The target is an archaeal thiamine pyrophosphate enzyme N-terminal TPP-binding domain-containing protein.

Target sequence: MNKLDLTDYDIIVGVPCSKFKNILDYSNCIIVTREDEGVALAVGAYLSGKKPLVFVQSSGFMNTLDILTSLCKPYGIKIPLLISLRTKPEHHEFCGMITEDLLKLLRLVEGKDYFLVRE

Starting nanobody, numbered sequentially along the chain: EVQLVESGGGLVQAGGSLRLSCAASGSIFDGVLAGWYRQAPGKQRVVVASINVLGIAQYSNSVKGRFTISRDNAKNTVYLQMNSLKPEDTAVYYCWLESRFSPDYWGQGTQVTVSS

Predicted starting complex, target first:
Amino acid sequence: MNKLDLTDYDIIVGVPCSKFKNILDYSNCIIVTREDEGVALAVGAYLSGKKPLVFVQSSGFMNTLDILTSLCKPYGIKIPLLISLRTKPEHHEFCGMITEDLLKLLRLVEGKDYFLVRE
Amino acid sequence: EVQLVESGGGLVQAGGSLRLSCAASGSIFDGVLAGWYRQAPGKQRVVVASINVLGIAQYSNSVKGRFTISRDNAKNTVYLQMNSLKPEDTAVYYCWLESRFSPDYWGQGTQVTVSS
């Protein structure tokens, strides 16, 4: 499994989550209001030849599915994701439980296409 | 079914150049992302360069500025022009293809050896 190395990325963009506190320095990140907005910005960076990373929590990952399936996959645009798996509070529980199954259905590979922060 | 056939590897002196080719055969080329990985002895296979269907390339930091990836969709071929070669570029280079709906395809690899 490949280890996340933040120095591999030119642009780091996303929506903050407390589980990223010891991983990211937000002063070096672009903060957006929606997770799919973060992916769209990362697509723009990718198209300019830069290497993006997008950070989202598992509930926010759900709103990226359209852009990932309709734009990224069909055109071979690789947007690495840093995903915090959240099952609390209880309204996040189901979403957190199915996130890994969805990543598998999208044929994304941990350590290559995404990185998980568990708990 | 797609088969990837690599060519252009070999032995070259440091500072020299090589051009790797990867031809897709057996079916219509439908790769949305194509590229090259390399594996040095005792190390993990790592990405070197990739190019998508729109012609957008990505490079590892160790090769940026020295290597150029390109694709010719009419010939179903992906190229890696390797300039200013260094001994640390010595590895088996693998052609790789990601399609929309099929599993990834891999070539069998071609050896590149850069002598000092």

All structures and binding effects here are model predictions, and experiments might show something different.

The first step, L54I+R100A, is flagged for a predicted loss of affinity. In the starting binder, L54 in CDR2 rests against target Y75, while R100 in CDR3 lies against target P74 and hydrogen-bonds to its backbone. Isoleucine changes the shape of one contact and alanine removes most of the other side chain. The variant cannot be placed reliably, so the starting sequence remains the working design.

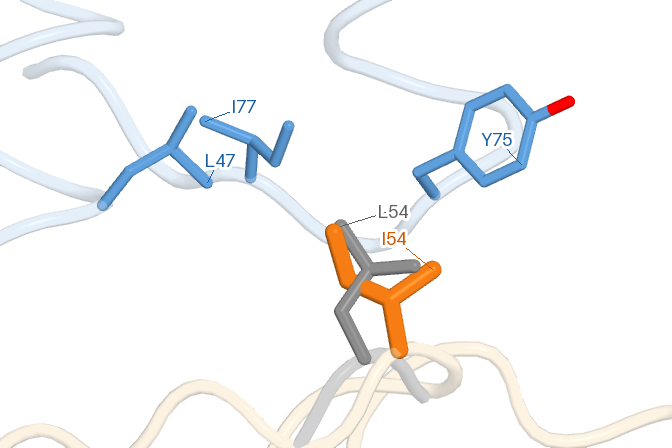
L54I near target L47, Y75 and I77, with the old side chain gray, the new one orange and target residues blue. Each close-up shows one of several predicted models, with close polar atoms joined by dashes; the text goes by what most predictions agree on, which may be fewer bonds.

Once N52F+Y59E is introduced, binding is expected to fall sharply. Binder N52 hydrogen-bonds to the backbone of target Y75 and sits against G76, and a bulky phenylalanine cannot supply that bond. Binder Y59 bonds to target K51 through its own backbone, which glutamate could also do. This makes N52F the likelier cause, although the variant has no dependable pose to confirm it.

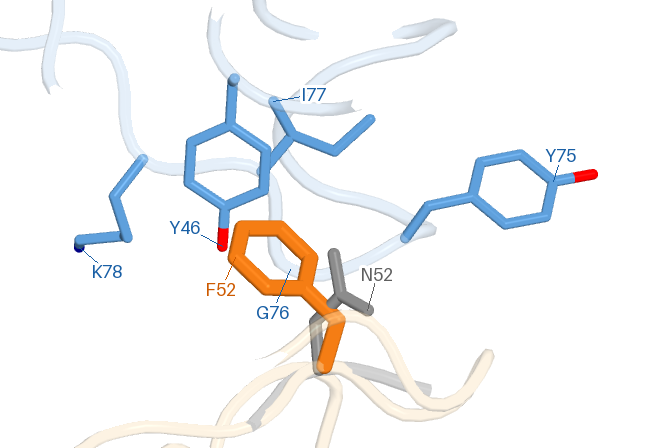
N52F laid onto the earlier design's pose, near target Y46, Y75, G76, I77 and K78.

L33I+I56L makes predicted binding much weaker. Binder L33 in CDR1 leans on target K78, and I56 in CDR2 meets target Y46 and L47. Both mutations preserve size and hydrophobicity but move a side-chain branch, so shape may matter at one or both sites. The model finds no convincing arrangement for the complex.

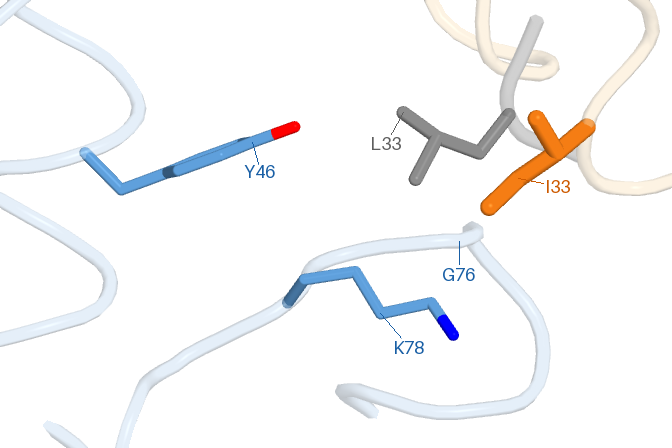
L33I beside target Y46, G76 and K78.

V32D+L54F is flagged for a large predicted affinity loss. Binder V32 nestles against target P74 and G76, where an aspartate would probably pay to shed water without gaining a charged partner. Phenylalanine also puts more bulk where binder L54 meets target Y75. With the pose uncertain, either could be responsible.

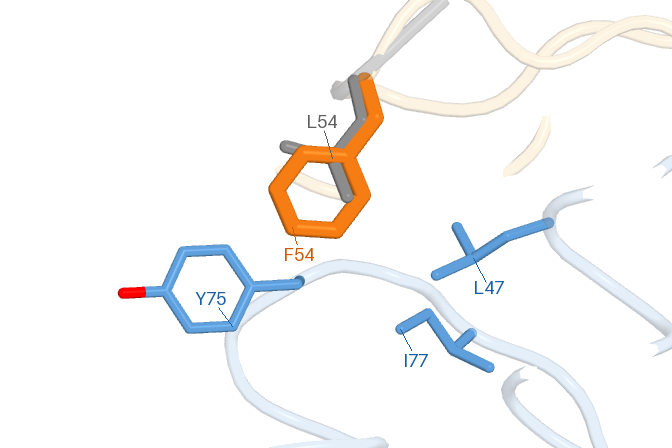
L54F beside target L47, Y75 and I77.

With E98N+F101M, binding is expected to drop steeply. Binder E98 in CDR3 forms salt bridges with target K73 and K78, and neutral asparagine cannot replace them. Binder F101 bonds to target R107 through its backbone, which methionine retains. The missing charge is the more plausible explanation, though no trustworthy pose emerges.

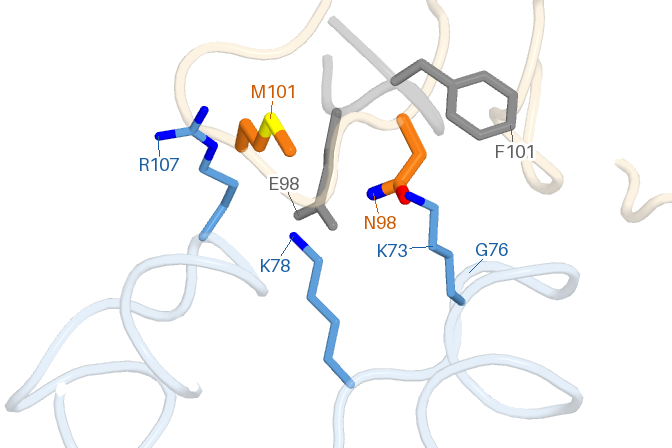
E98N and F101M with target K73, G76, K78 and R107.

V32T+I56T leaves predicted binding far weaker. Each mutation introduces a hydroxyl at a hydrophobic contact: binder position 32 faces target P74 and G76, and position 56 faces target Y46 and L47. The binder's placement becomes uncertain, and this pair alone cannot tell us which site resists polarity.

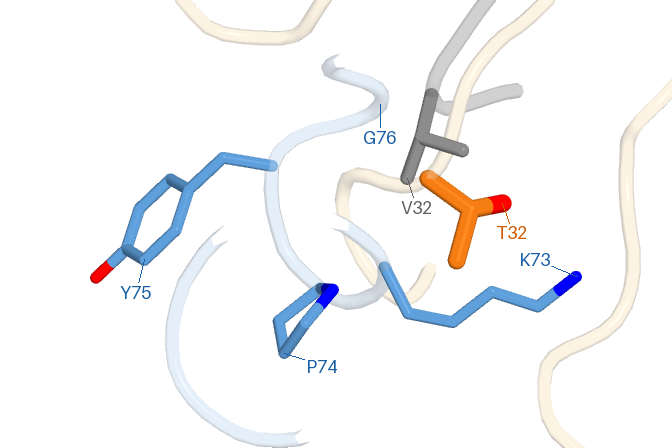
V32T beside target K73, P74, Y75 and G76.

For I56H+F101W, the model flags a loss of affinity. Histidine brings a polar ring to the binder's contact with target Y46 and L47, while tryptophan enlarges the residue whose backbone bonds to target R107. Either ring might be hard to accommodate, but there is no reliable pose to check.

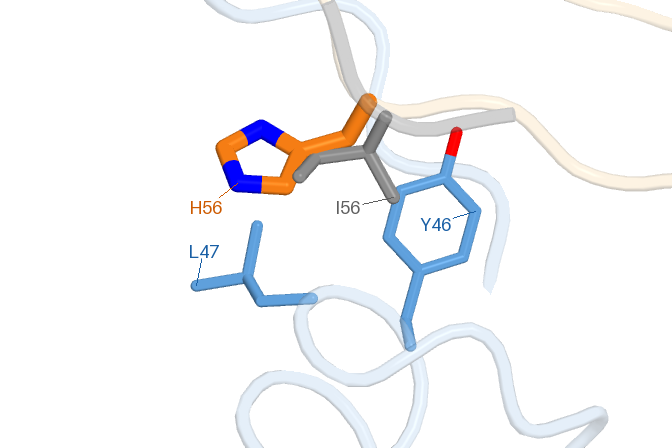
I56H beside target Y46 and L47.

Once I56T+D104E is made, binding is expected to increase, and this variant becomes the working design. Binder T56 keeps the contacts with target Y46 and L47. In CDR3, E104 only grazes target K112, as D104 did. Glutamate's longer reach may help, but these contacts do not explain the gain. Since threonine is tolerated here, V32T now looks the likelier cause of the loss with V32T+I56T.

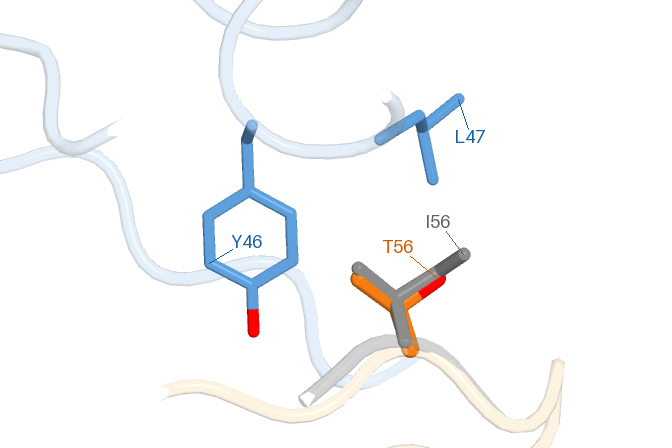
I56T beside target Y46 and L47.

A57Q+F101D makes predicted binding stronger, and both mutations are carried forward. Binder Q57 in CDR2 brushes target G49, where alanine had no lasting contact. Binder F101 had only a faint contact with target R107 by this point, and D101 has no consistent partner. Elsewhere, binder N52 gains a hydrogen bond to the backbone of target G76. The benefit may therefore be indirect, and neither mutation can take sole credit.

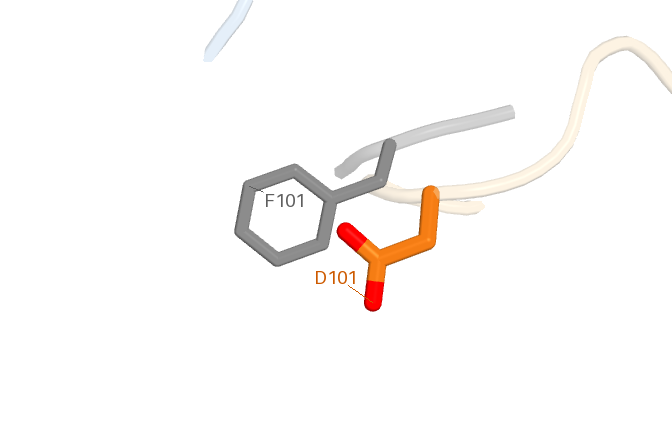
F101D, with no target residue close enough to be drawn.

L33Y+Q58E draws a flag for a large predicted loss. Binder L33 now touches target G76 as well as K78, and tyrosine may be too big for that space. Binder Q58 in CDR2 rests on target Y46 and hydrogen-bonds to the backbones of Y46 and K50. Glutamate has no side-chain donor and might place its charge near backbone oxygens. The model cannot settle on a pose.

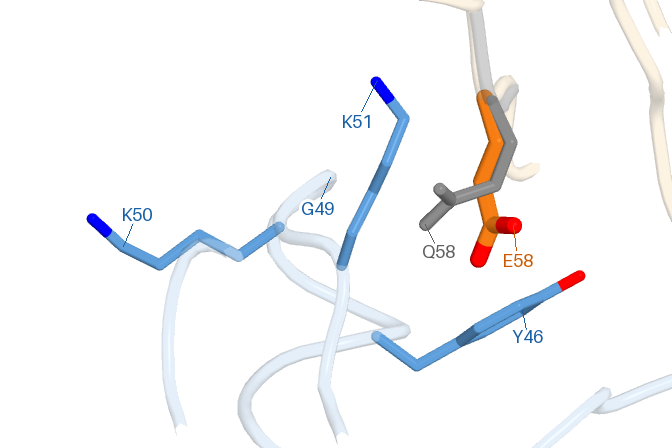
Q58E laid onto the earlier design's pose, near target Y46, G49, K50 and K51.

With V32Q+V53L, binding is expected to decrease greatly. This time the contacts can be compared. Binder Q32 still meets target P74 but loses G76. In CDR2, V53 sat firmly against target Y75, whereas L53 only skims P74 and Y75. Both longer side chains seem to fit this loop less closely than the compact valines.

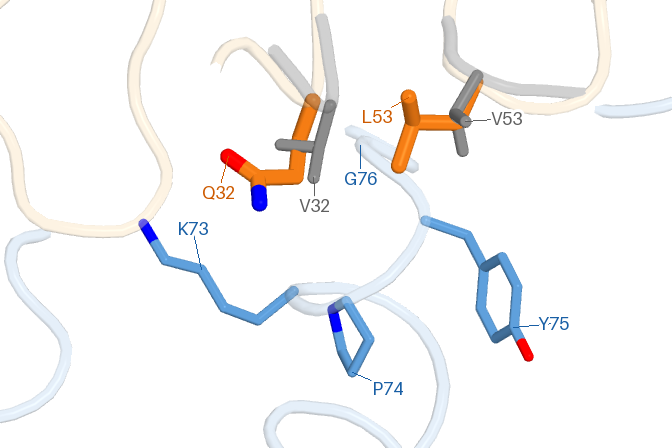
V32Q and V53L with target K73, P74, Y75 and G76.

V32D+E98D makes predicted binding much weaker, with no credible pose. Aspartate again puts a charge where binder V32 meets target P74 and G76. At binder position 98 it preserves the charge but may be too short to bridge target K73 and K78. Because V32D also appeared in an earlier loss, we cannot conclude that the shorter acid is harmful by itself.

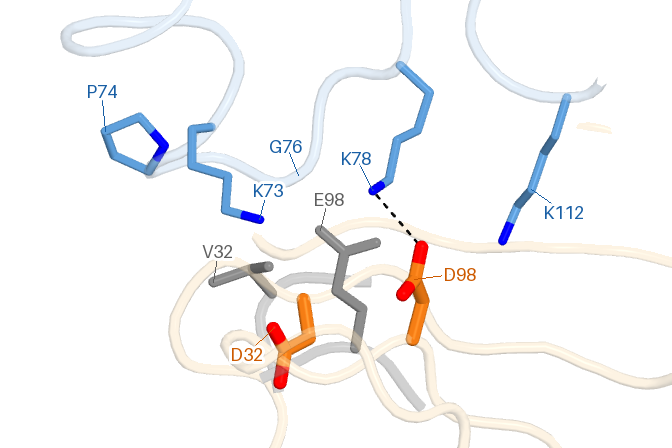
E98D and V32D with target K73, P74, G76, K78 and K112.

Q58I+R100L is flagged for a predicted affinity gain and becomes the working design. Binder I58 gives up glutamine's hydrogen bonds but lies against target Y46, G49 and K51. Binder R100 had come to make only glancing contact with target K73. L100 sits against that lysine and bonds through its own backbone to target R107. Lysine has a long hydrocarbon stem, so both mutations may gain from nonpolar contact. Removing a positive charge near K73 could also help.

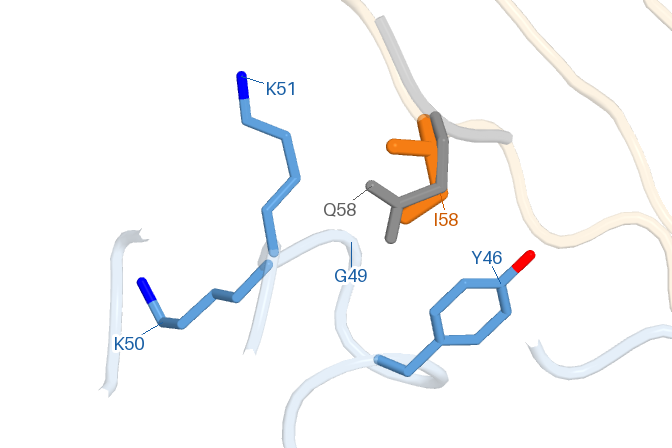
Q58I beside target Y46, G49, K50 and K51.

Once I28T+S99M is applied, binding is expected to stay about level, and the mutations are not kept. Binder position 28 in CDR1 has no persistent target contact with either residue. In CDR3, M99 loses serine's marginal contact with target R107, and elsewhere binder L33 loses touch with target G76. These contacts apparently matter little here.

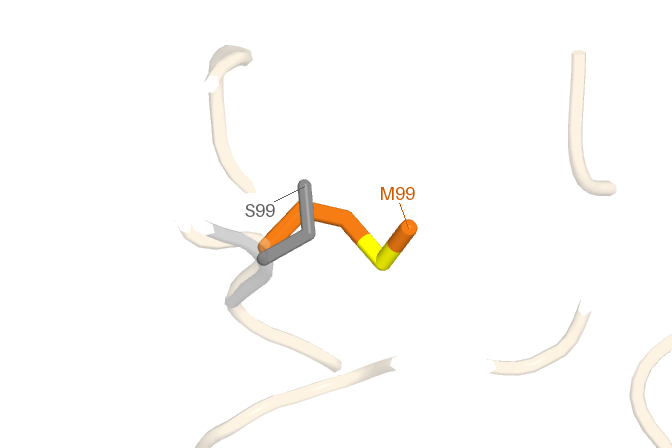
S99M, with no target residue near enough to be drawn.

S50Y+D101N makes predicted binding far weaker. Binder S50 in CDR2 lightly touches target Y46, whereas Y50 brushes target K112 instead. Binder D101 now grazes target R107, and N101 does the same. Such faint contacts do not account for the loss, though tyrosine's bulk or the removal of a negative charge near arginine might contribute.

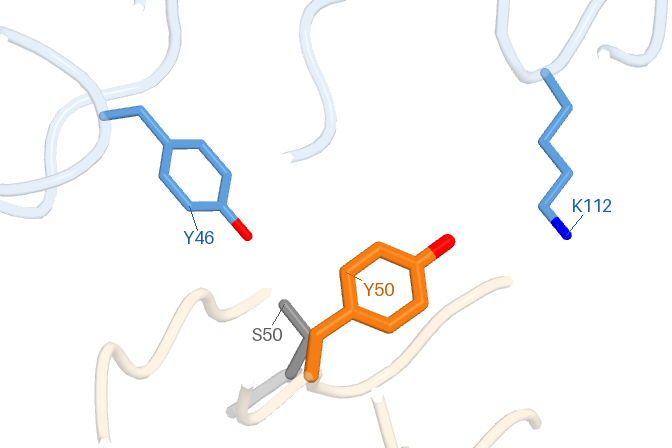
S50Y with target Y46 and K112.

The flag on L54A+E104D is a large predicted drop in affinity. Alanine removes most of the side chain that binder L54 sets against target Y75. Binder E104 forms a salt bridge with target K112 in the current working design, and aspartate may not reach as well. Both explanations remain tentative because the variant's position is unresolved.

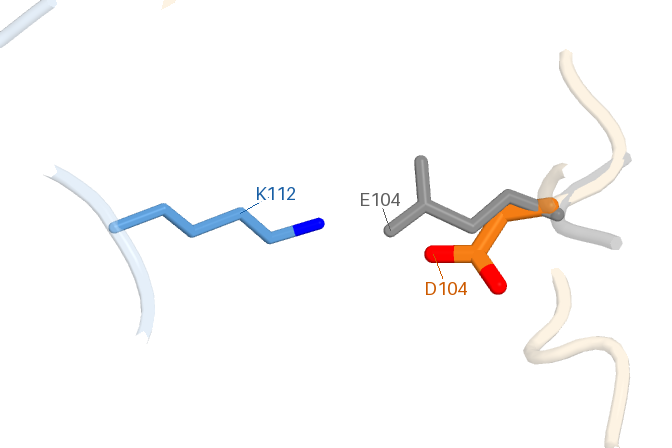
E104D laid onto the earlier design's pose, near target K112.

With L54H+I58D, binding is expected to fall a long way, and no dependable pose is found. Both mutations make nonpolar contacts polar: binder L54 against target Y75, and I58 against target Y46, G49 and K51. A nearby lysine does not guarantee that an acid will suit, especially if the useful contact is with its stem.

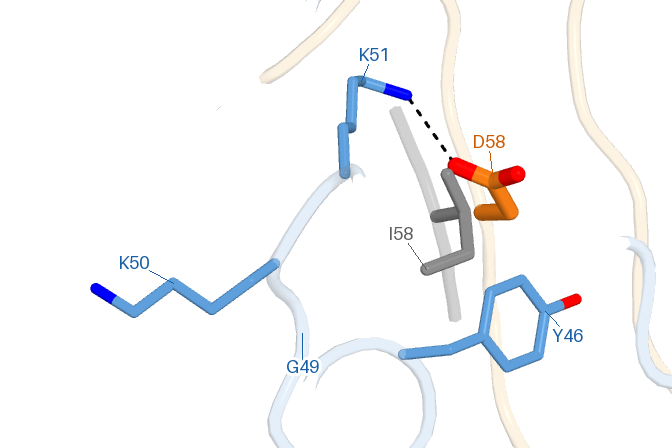
I58D beside target Y46, G49, K50 and K51.

I28T+V32I makes predicted binding about the same, so the working design stands. Binder T28 again has no regular target partner. Binder I32 contacts target K73 in place of P74 and G76, and binder L33 loses its G76 contact. Position 32 thus seems to accept a slightly larger side chain that stays nonpolar.

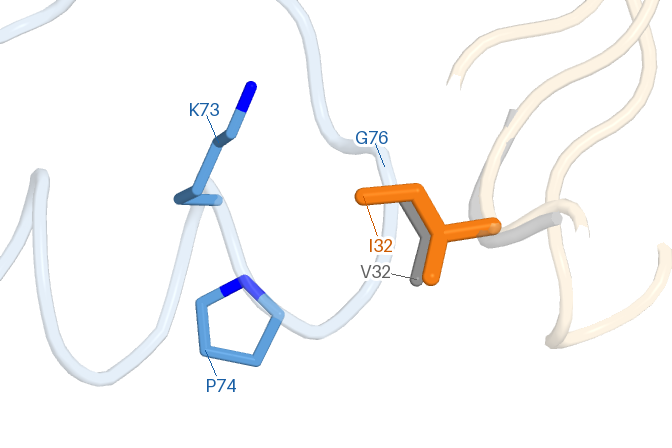
V32I beside target K73, P74 and G76.

The best design overall carries I56T+A57Q+Q58I+R100L+F101D+D104E. It is predicted to bind far better than the starting nanobody, and its interface is modelled with confidence.

Final sequence: EVQLVESGGGLVQAGGSLRLSCAASGSIFDGVLAGWYRQAPGKQRVVVASINVLGTQIYSNSVKGRFTISRDNAKNTVYLQMNSLKPEDTAVYYCWLESLDSPEYWGQGTQVTVSS

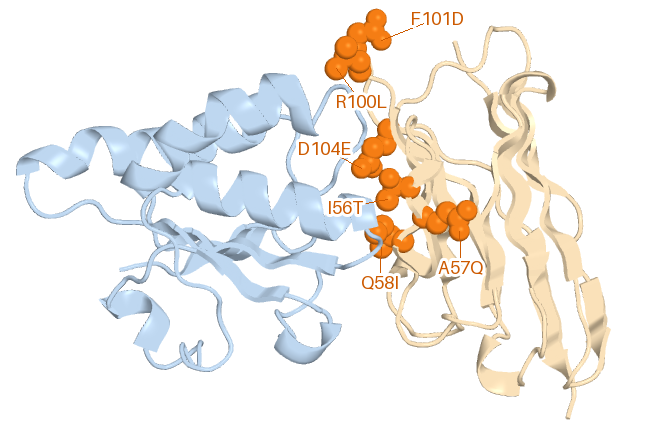
The whole final complex, with the target pale blue, the binder pale orange and side chains that differ from the start as orange spheres.

The predictions favor a close, mostly nonpolar fit around the target loop from K73 to K78, supplied by binder V32, L33, V53, L54 and L100. Isoleucine is tolerated at position 32, while every replacement tried at 33, 53 and 54 belongs to a variant predicted to bind less well. Binder N52 adds a small polar side chain that bonds to the backbone of target Y75 and G76.

On the neighboring target patch of Y46, L47, G49 and K51, the favored binder residues are a compact threonine at 56 and a hydrophobic isoleucine at 58. The backbone of binder Y59 and the framework residue N61 provide hydrogen bonds to target K51. Glutamates are favored where they can reach target lysines, with E98 pairing with K73 and K78, and E104 with K112. Binder Q57 and D101 are worth retaining, though their roles are unclear.

The predictions argue against polar residues at binder position 32, acids at 58, bulky rings at 33, 50 and 52, and shortening or neutralizing those glutamates. Because every step changes two residues together, these preferences are inferences from pairs, and single mutations would be needed to separate them.